Sequence changes in a minibinder designed against a dioxygenase beta subunit

The target was the benzoate/toluate 1,2-dioxygenase beta subunit from Novosphingobium.

Target sequence: MSQALTYEAARDLLYREALLMDSGRYAEWLALFTPDIEFWMPTWRDEVTLSDDPDRELSLIYYRGRRNLEDRIMRLQSGLSVASSPTPRVVHQVSNILVTDAELGAVSAAFTCHRFDVRMDRADVFFGRYEYRLVHAEAGWSIARKKIILLNDTIPTVVDINAI

Starting minibinder sequence: GNSQDVTARVYRPGSDDVALLLNMEVGRNRLNAVVYKGDDPDSEPIAESDIYRAFFLAKSQMSEDEIEEFVRQAAQQVLGTDDVDIDLEIE

In silico complex, binder last:
């Protein structure tokens, strides 16, 4: 039933996720996630401590369920976000990919996202770490959990989903 | 520096009842929030946060739109939906 995760499968999925987001191919991006996806970017409580309980502490981003991701993507596409501007140009560079538990489908990675806001003529960088749980289904590997640890939580505005 | 005290009331569409009440202090490098179910600040909080945001050192204040977006993201987390109406009182 369950398969052990290979490095190649993990790498290909993480690179595909980044490409789809960078290309604005949001329907395909959404299809990478399981229906019960947990998508989480915790806050920092202080200079060294991440929040660790999304049931009792607010997060920078926390979605449970693919429907919530879909609703967020629809808001991004409609221009109803706080910025109300054209979608910025983004590119994600994903590196240091390690399968940390092949049986559980655990993967860690580093990321850097470069974002260019064409209207404001401003470039921003967001960087940190990803922690994934991947599961195998009939269509291949899917993302059941994505945790984003934003290391430079000094951000120029409210962060949007396409920059992390 | 200066901080803003924010009271946010969150309503589900078509409801007169407050679904969430947020009491917030928004400062230069920190955001504190206490979240209640319903319009009852004497009740037990259902979520709390003390958020360190070094980002605020580069800005003097969050705009009302930025505060509203933060509250909407909190509603997404706590209620499971961002389809809400938000009423802000900023002091």
């Amino acid at each position: 039933m369950s398969q052990a995760l290979t490095y190649e499968a993990a790498r290909d999925l993480l690179y595909r996720e980044a490409l789809l987001m960078d290309s604005g191919r949001y329907a395909e991006w959404l299809a990478l996630f399981t229906p019960d996806i947990e998508f989480w970017m915790p806050t920092w409580r202080d200079e060294v401590t991440l929040s660790d309980d999304p049931d009792r502490e607010l997060s920078l981003i926390y979605y449970r369920g693919r429907r919530n991701l879909e609703d967020r993507i629809m808001r991004l596409q409609s221009g109803l976000s706080v910025a109300s501007s054209p979608t910025p140009r983004v590119v994600h560079q994903v590196s240091n990919i390690l399968v940390t538990d092949a049986e559980l489908g655990a993967v860690s990675a580093a990321f850097t996202c470069h974002r260019f806001d064409v209207r404001m003529d401003r470039a921003d960088v967001f960087f940190g770490r990803y922690e994934y749980r991947l599961v195998h289904a009939e269509a291949g590997w899917s993302i059941a959990r994505k945790k984003i640890i934003l290391l430079n939580d000094t951000i120029p505005t409210v962060v949007d989903i396409n920059a992390i | 520096g200066n901080s803003q005290d924010v009271t946010a009331r969150v309503y589900r569409p078509g409801s007169d009842d407050v679904a969430l009440l947020l009491n917030m202090e928004v400062g230069r490098n920190r955001l504190n929030a206490v979240v209640y179910k319903g319009d009852d600040p004497d009740s037990e909080p259902i979520a709390e946060s003390d958020i360190y945001r070094a980002f605020f050192l580069a800005k003097s204040q969050m705009s009302e739109d930025e505060i509203e977006e933060f509250v909407r993201q909190a509603a997404q987390q706590v209620l499971g939906t961002d389809d809400v109406d938000i009423d802000l009182e900023i002091e």

All structures and effects on binding described here were computed, and none was measured.

Step 1 made V35N+A74E in the starting binder, and the modelled interface deteriorated sharply. Binder Val35, on the third strand, and Ala74, on the first helix, had both rested against target Leu58. The variant could not be placed reliably on the target, possibly because an amide and a carboxylate were poor neighbours for that leucine.

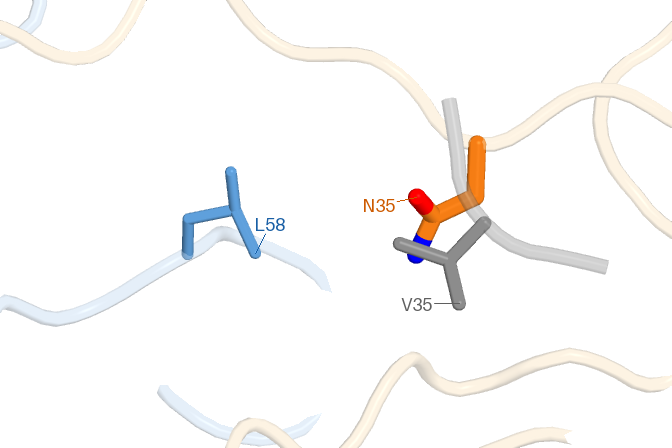
V35N beside target Leu58, with the old side chain in gray, the new one in orange and the target in blue. These views use one predicted model apiece and draw its polar contacts as dashes; only those that persist from model to model count as bonds in the text.

Step 2, S49W+A54N+F55N+E66L, also caused a large deterioration, leaving no dependable model of the complex. Binder Ser49, on the fourth strand, had lain against target Leu58, and the binder's loop residue Phe55 against target Thr154 and Ile155. Crowding by tryptophan or loss of the nonpolar ring could have been responsible, but the four changes were not separated.

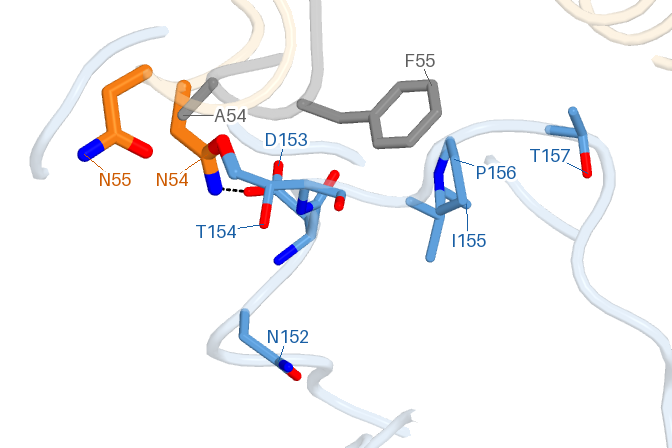
A54N and F55N near the target segment from Asn152 to Thr157.

With E69D+Q73F in step 3, the modelled interface became much worse. On the binder's first helix, Glu69 had formed a salt bridge with target Arg75, while Gln73 had only grazed target Leu60. The changes shortened the acid and set an aromatic ring nearby, but the binding mode was too uncertain to assign new contacts.

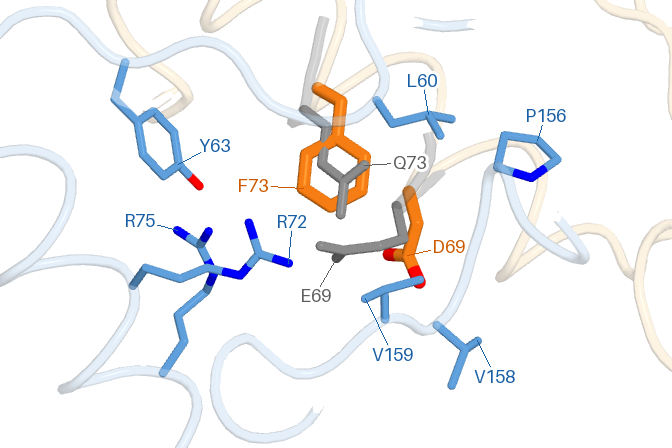
Q73F and E69D with target residues including Leu60, Tyr63, Arg72 and Arg75.

Step 4 introduced S49T+V78F, which improved the modelled interface and became the current lead. Binder Thr49 stayed against target Leu58 and added a hydrogen bond to its backbone. On the helix, binder Phe78 reached target Asp55 and Leu58, whereas valine had scarcely met the leucine. Binder Leu57 gained contact with target Thr154, and binder Ala74 eased away from Leu58. Either the hydrogen bond or the larger nonpolar surface may have supplied the gain.

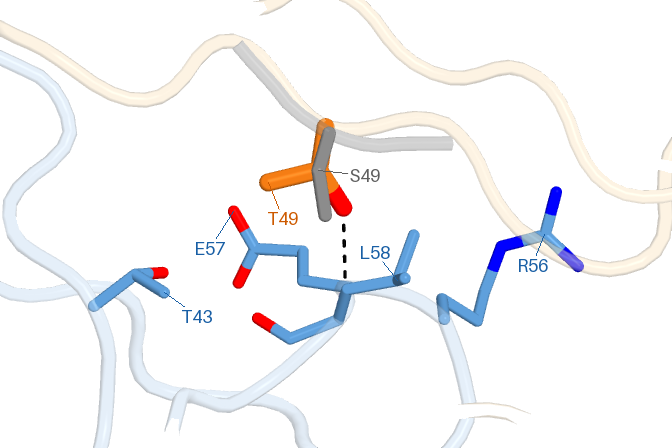
S49T with target Thr43, Arg56, Glu57 and Leu58.

In step 5, A58D+K59F+E66D+F70M improved the modelled interface again, and all four changes were carried forward. Binder Phe59 met target Ile155, where lysine had met Pro156. Binder Asp58 and Met70 had no persistent contacts, although Phe70 had covered target Leu58, and binder Asp66 only brushed target Pro156. These contacts did not readily explain the gain. It may have been indirect, since binder Arg53 acquired a hydrogen bond to the backbone of target Trp44, while the backbone bond of binder Tyr52 moved from target Trp44 to Arg45.

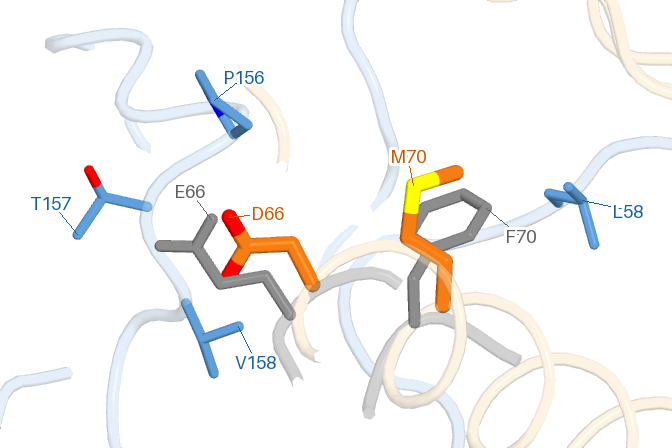
E66D and F70M with target Leu58, Pro156, Thr157 and Val158.

Step 6 tested Y52W+F59L, and the modelled interface deteriorated. On the binder's fourth strand, Trp52 lacked the backbone hydrogen bond that tyrosine had made with target Arg45, and binder Leu59 no longer engaged target Ile155. The backbone of binder Ala54 and Phe55 also lost its bonds to target Glu47, suggesting that the larger indole, or the loss of Phe59, had shifted the loop.

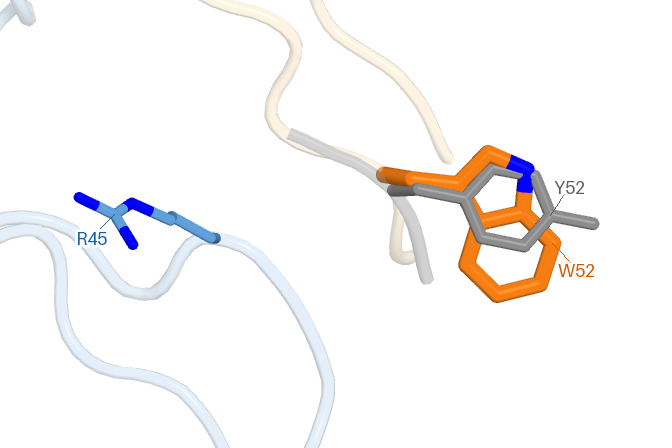
Y52W beside target Arg45.

R53Y+D66W, in step 7, made the modelled interface worse. The binder's loop residue Arg53 had formed a salt bridge with target Asp153 in addition to its bond to target Trp44. Uncharged tyrosine kept only a faint contact with Asp153, and the loop's bonds to target Glu47 disappeared. Binder Trp66 settled against target Thr157 and Val158, and binder Tyr52 gained a bond to Glu47, but these apparently did not compensate.

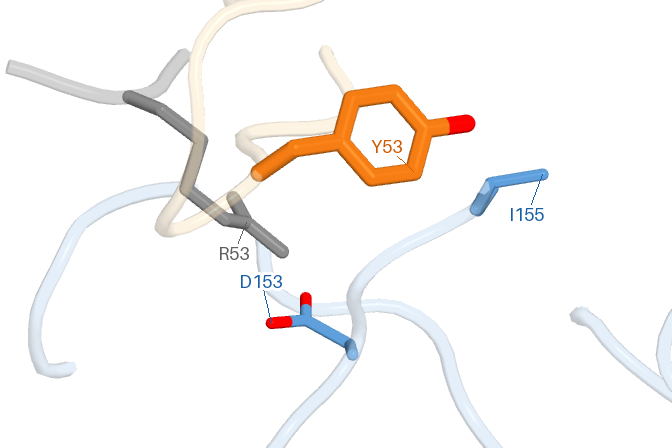
R53Y near target Asp153 and Ile155, with the earlier binder superimposed on the new pose.

Step 8 combined E48R+Y52W+R53I+F55H, and the modelled interface deteriorated. Binder Arg48 retained the main-chain hydrogen bond to target Arg56, an interaction that does not use the side chain. However, binder Trp52 again lost the bond to target Arg45, Ile53 could not pair with target Asp153, and His55 let go of target Glu47. As in the two preceding steps, the decline accompanied a loss of polar contacts around this loop.

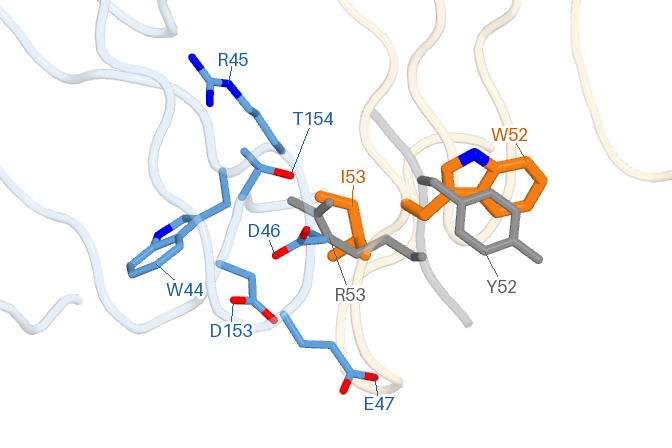
R53I and Y52W with target Trp44 to Glu47, Asp153 and Thr154.

After T49H+A54N+A74L+Q77M in step 9, the modelled interface deteriorated severely, and the binder sat differently on the target. Binder Gln77 had reached from the helix to hydrogen-bond with the backbone of target Pro54, Glu57 and Ser59. Methionine lay along target Asp55 to Leu58 but had no amide to replace those bonds. Binder His49 and Asn54 also lost hydrogen bonds, while Leu74 gained contact with target Leu58. Nonpolar contact seemed a poor substitute for bonds that could orient the binder.

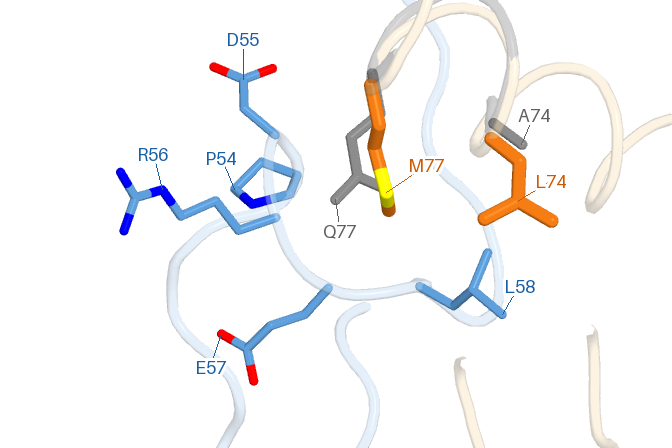
Q77M and A74L along target Pro54 to Leu58, with the earlier binder superimposed on the new pose.

Step 10, T49A+A54M+Q73M+F78S, gave a poorer modelled interface than the current lead. Binder Ala49 still touched target Leu58 but lacked the hydrogen bond, and binder Ser78 gave up most of the contact that phenylalanine had made with target Asp55 and Leu58. Binder Met73 retained target Leu60 but not Ile61, while Met54 preserved the backbone bond to target Glu47. The missing hydroxyl and ring beside Leu58 were plausible causes.

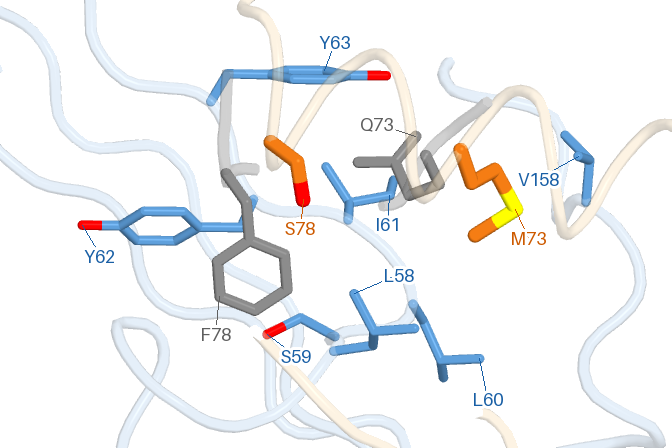
Q73M and F78S with target Leu58 to Tyr63 and Val158.

Step 11 made T49S+Q73E; the modelled interface improved, and this variant became the current lead. Binder Gln73 had rested on target Leu60 and Ile61. Glutamate instead formed salt bridges with target Arg72 and Arg75, hydrogen-bonded to target Tyr63 and touched target Val158. This match between a carboxylate and a basic patch was the likeliest source of the gain. Binder Ser49, restored to its starting identity, kept the bond to target Leu58, which therefore did not require threonine. Binder Tyr52 returned its backbone bond to target Trp44 and bonded to target Glu47, while binder Arg53 left Trp44.

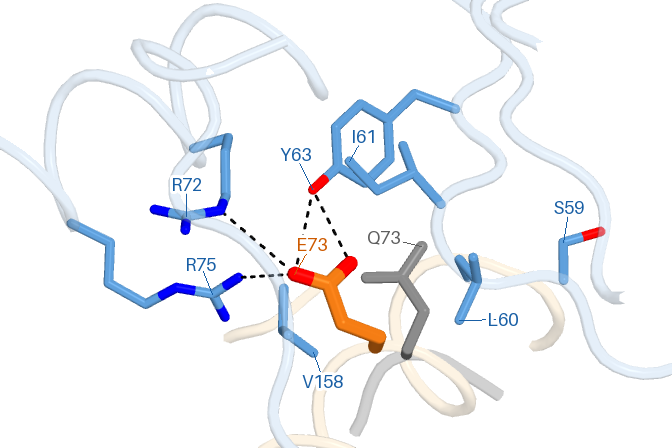
Q73E among target residues including Tyr63, Arg72, Arg75 and Val158.

In step 12, S49Q+E73K produced a steep deterioration of the modelled interface. Binder Lys73 lost the salt bridges and the bond to target Tyr63, turning to the backbone of target Pro156 and Val159. Binder Gln49 maintained serine's contacts, although binder Ile51 and Tyr52 lost some of theirs. Reversing the charge beside the target arginines was the more probable cause, but the added bulk at position 49 may have contributed.

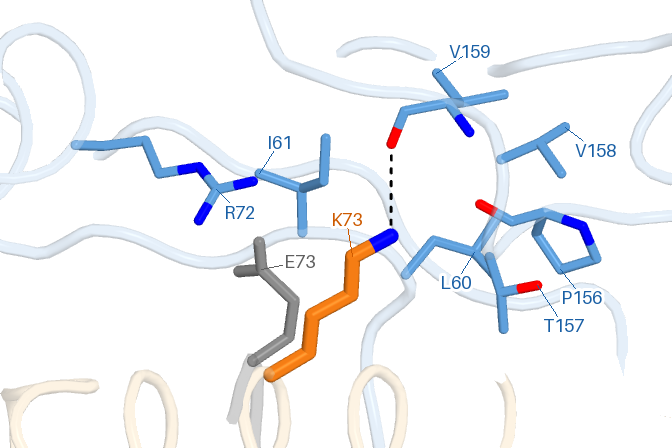
E73K with target residues including Arg72, Pro156 and Val159.

Step 13 introduced A33N+E48Q+Y52S+Q77I, and the modelled interface deteriorated greatly, with no credible arrangement of the complex. Serine removed the binder Tyr52 ring that had lain along target Arg45, Asp46 and Glu47. Isoleucine removed the binder Gln77 amide that had engaged the target backbone. Losing both probable anchors could account for the result, though the other changes could not be excluded.

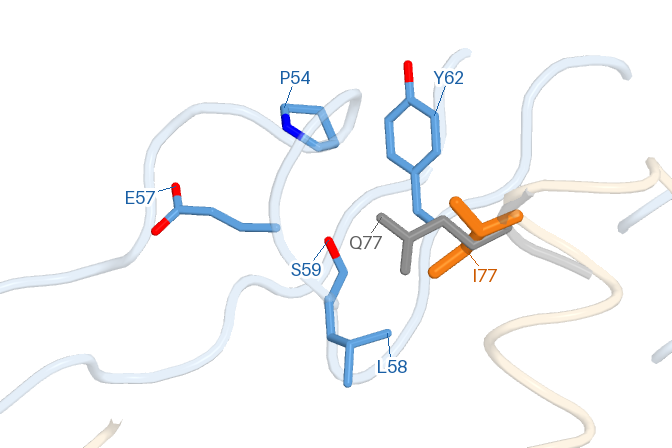
Q77I with target Pro54, Glu57, Leu58, Ser59 and Tyr62, the variant being superimposed on the earlier design's pose.

With Y52F+R53K+L57I+D66Q in step 14, the modelled interface was essentially unchanged, and the current lead was retained. Binder Phe52 lost the hydrogen bond to target Glu47 but kept the backbone bond to target Trp44 and contact with Asp46 and Glu47. Binder Lys53, like arginine, bonded to the backbone of target Asp153. Binder Ile57 and Gln66 made only glancing contacts. The ring at position 52 thus appeared to matter more than its hydroxyl.

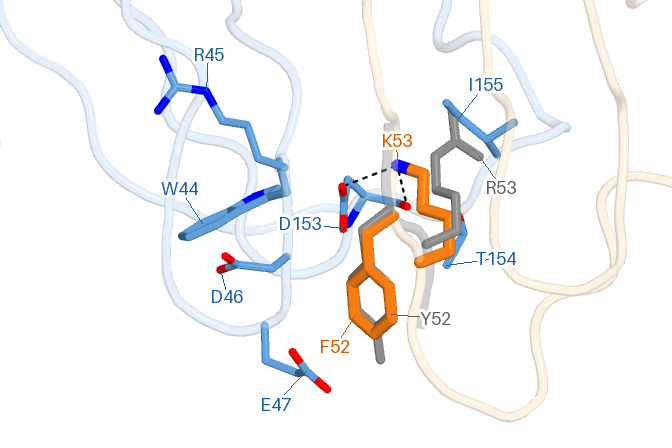
Y52F and R53K with target Trp44 to Glu47 and Asp153 to Ile155.

Step 15 tested Y52L+M70F+A74I+D82I, and the modelled interface fared far worse. Binder Leu52 lost the backbone bond to target Trp44 and hardly reached that loop. Binder Ile82 remained against target Arg75 without the salt bridge that aspartate had made. Binder Phe70 and Ile74 both added contact with target Leu58, but this extra nonpolar packing apparently failed to offset the losses.

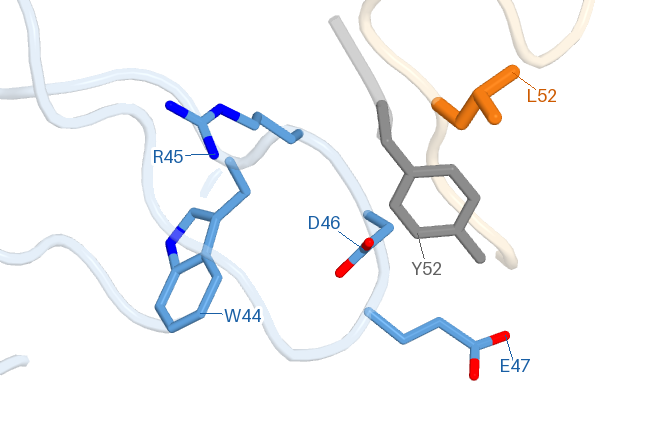
Y52L beside target Trp44, Arg45, Asp46 and Glu47.

The best design overall came from step 11. It carried A58D+K59F+E66D+F70M+Q73E+V78F, and its confidently predicted interface was far better than that of the starting binder.

Final minibinder sequence: GNSQDVTARVYRPGSDDVALLLNMEVGRNRLNAVVYKGDDPDSEPIAESDIYRAFFLDFSQMSEDDIEEMVREAAQQFLGTDDVDIDLEIE

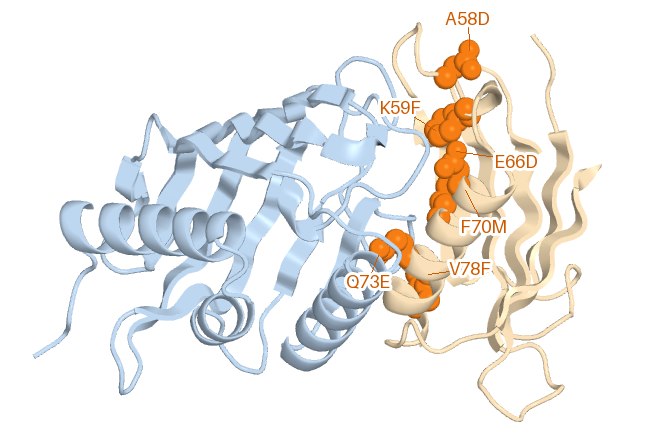
The final complex, with the target in pale blue, the binder in pale orange and side chains that differ from the start as orange spheres.

Taken together, the predictions favored a binder that surrounded target Leu58, hydrogen-bonded to the neighbouring backbone and matched the charge of target Arg72 and Arg75. Because changes always came in groups, each positional preference remained an inference. On the binder's helix, the favored residues were an acidic Glu73 facing the arginines, Gln77 with its amide on the target backbone, and a large nonpolar Phe78 against Leu58, with the loop residue Asp82 also pairing with target Arg75. On the binder's fourth strand and adjoining loop, the predictions favored backbone pairing at position 48, a small hydroxyl side chain at 49, tyrosine or phenylalanine at 52, and arginine or lysine at 53.

The predictions argued against a positive or nonpolar residue at binder position 73, a nonpolar replacement for Gln77, and larger side chains at 49 or 74. They also disfavored tryptophan, leucine or serine at 52 and tyrosine or isoleucine at 53. Added hydrophobic contact was not favored when it came at the expense of the interface's hydrogen bonds and salt bridges.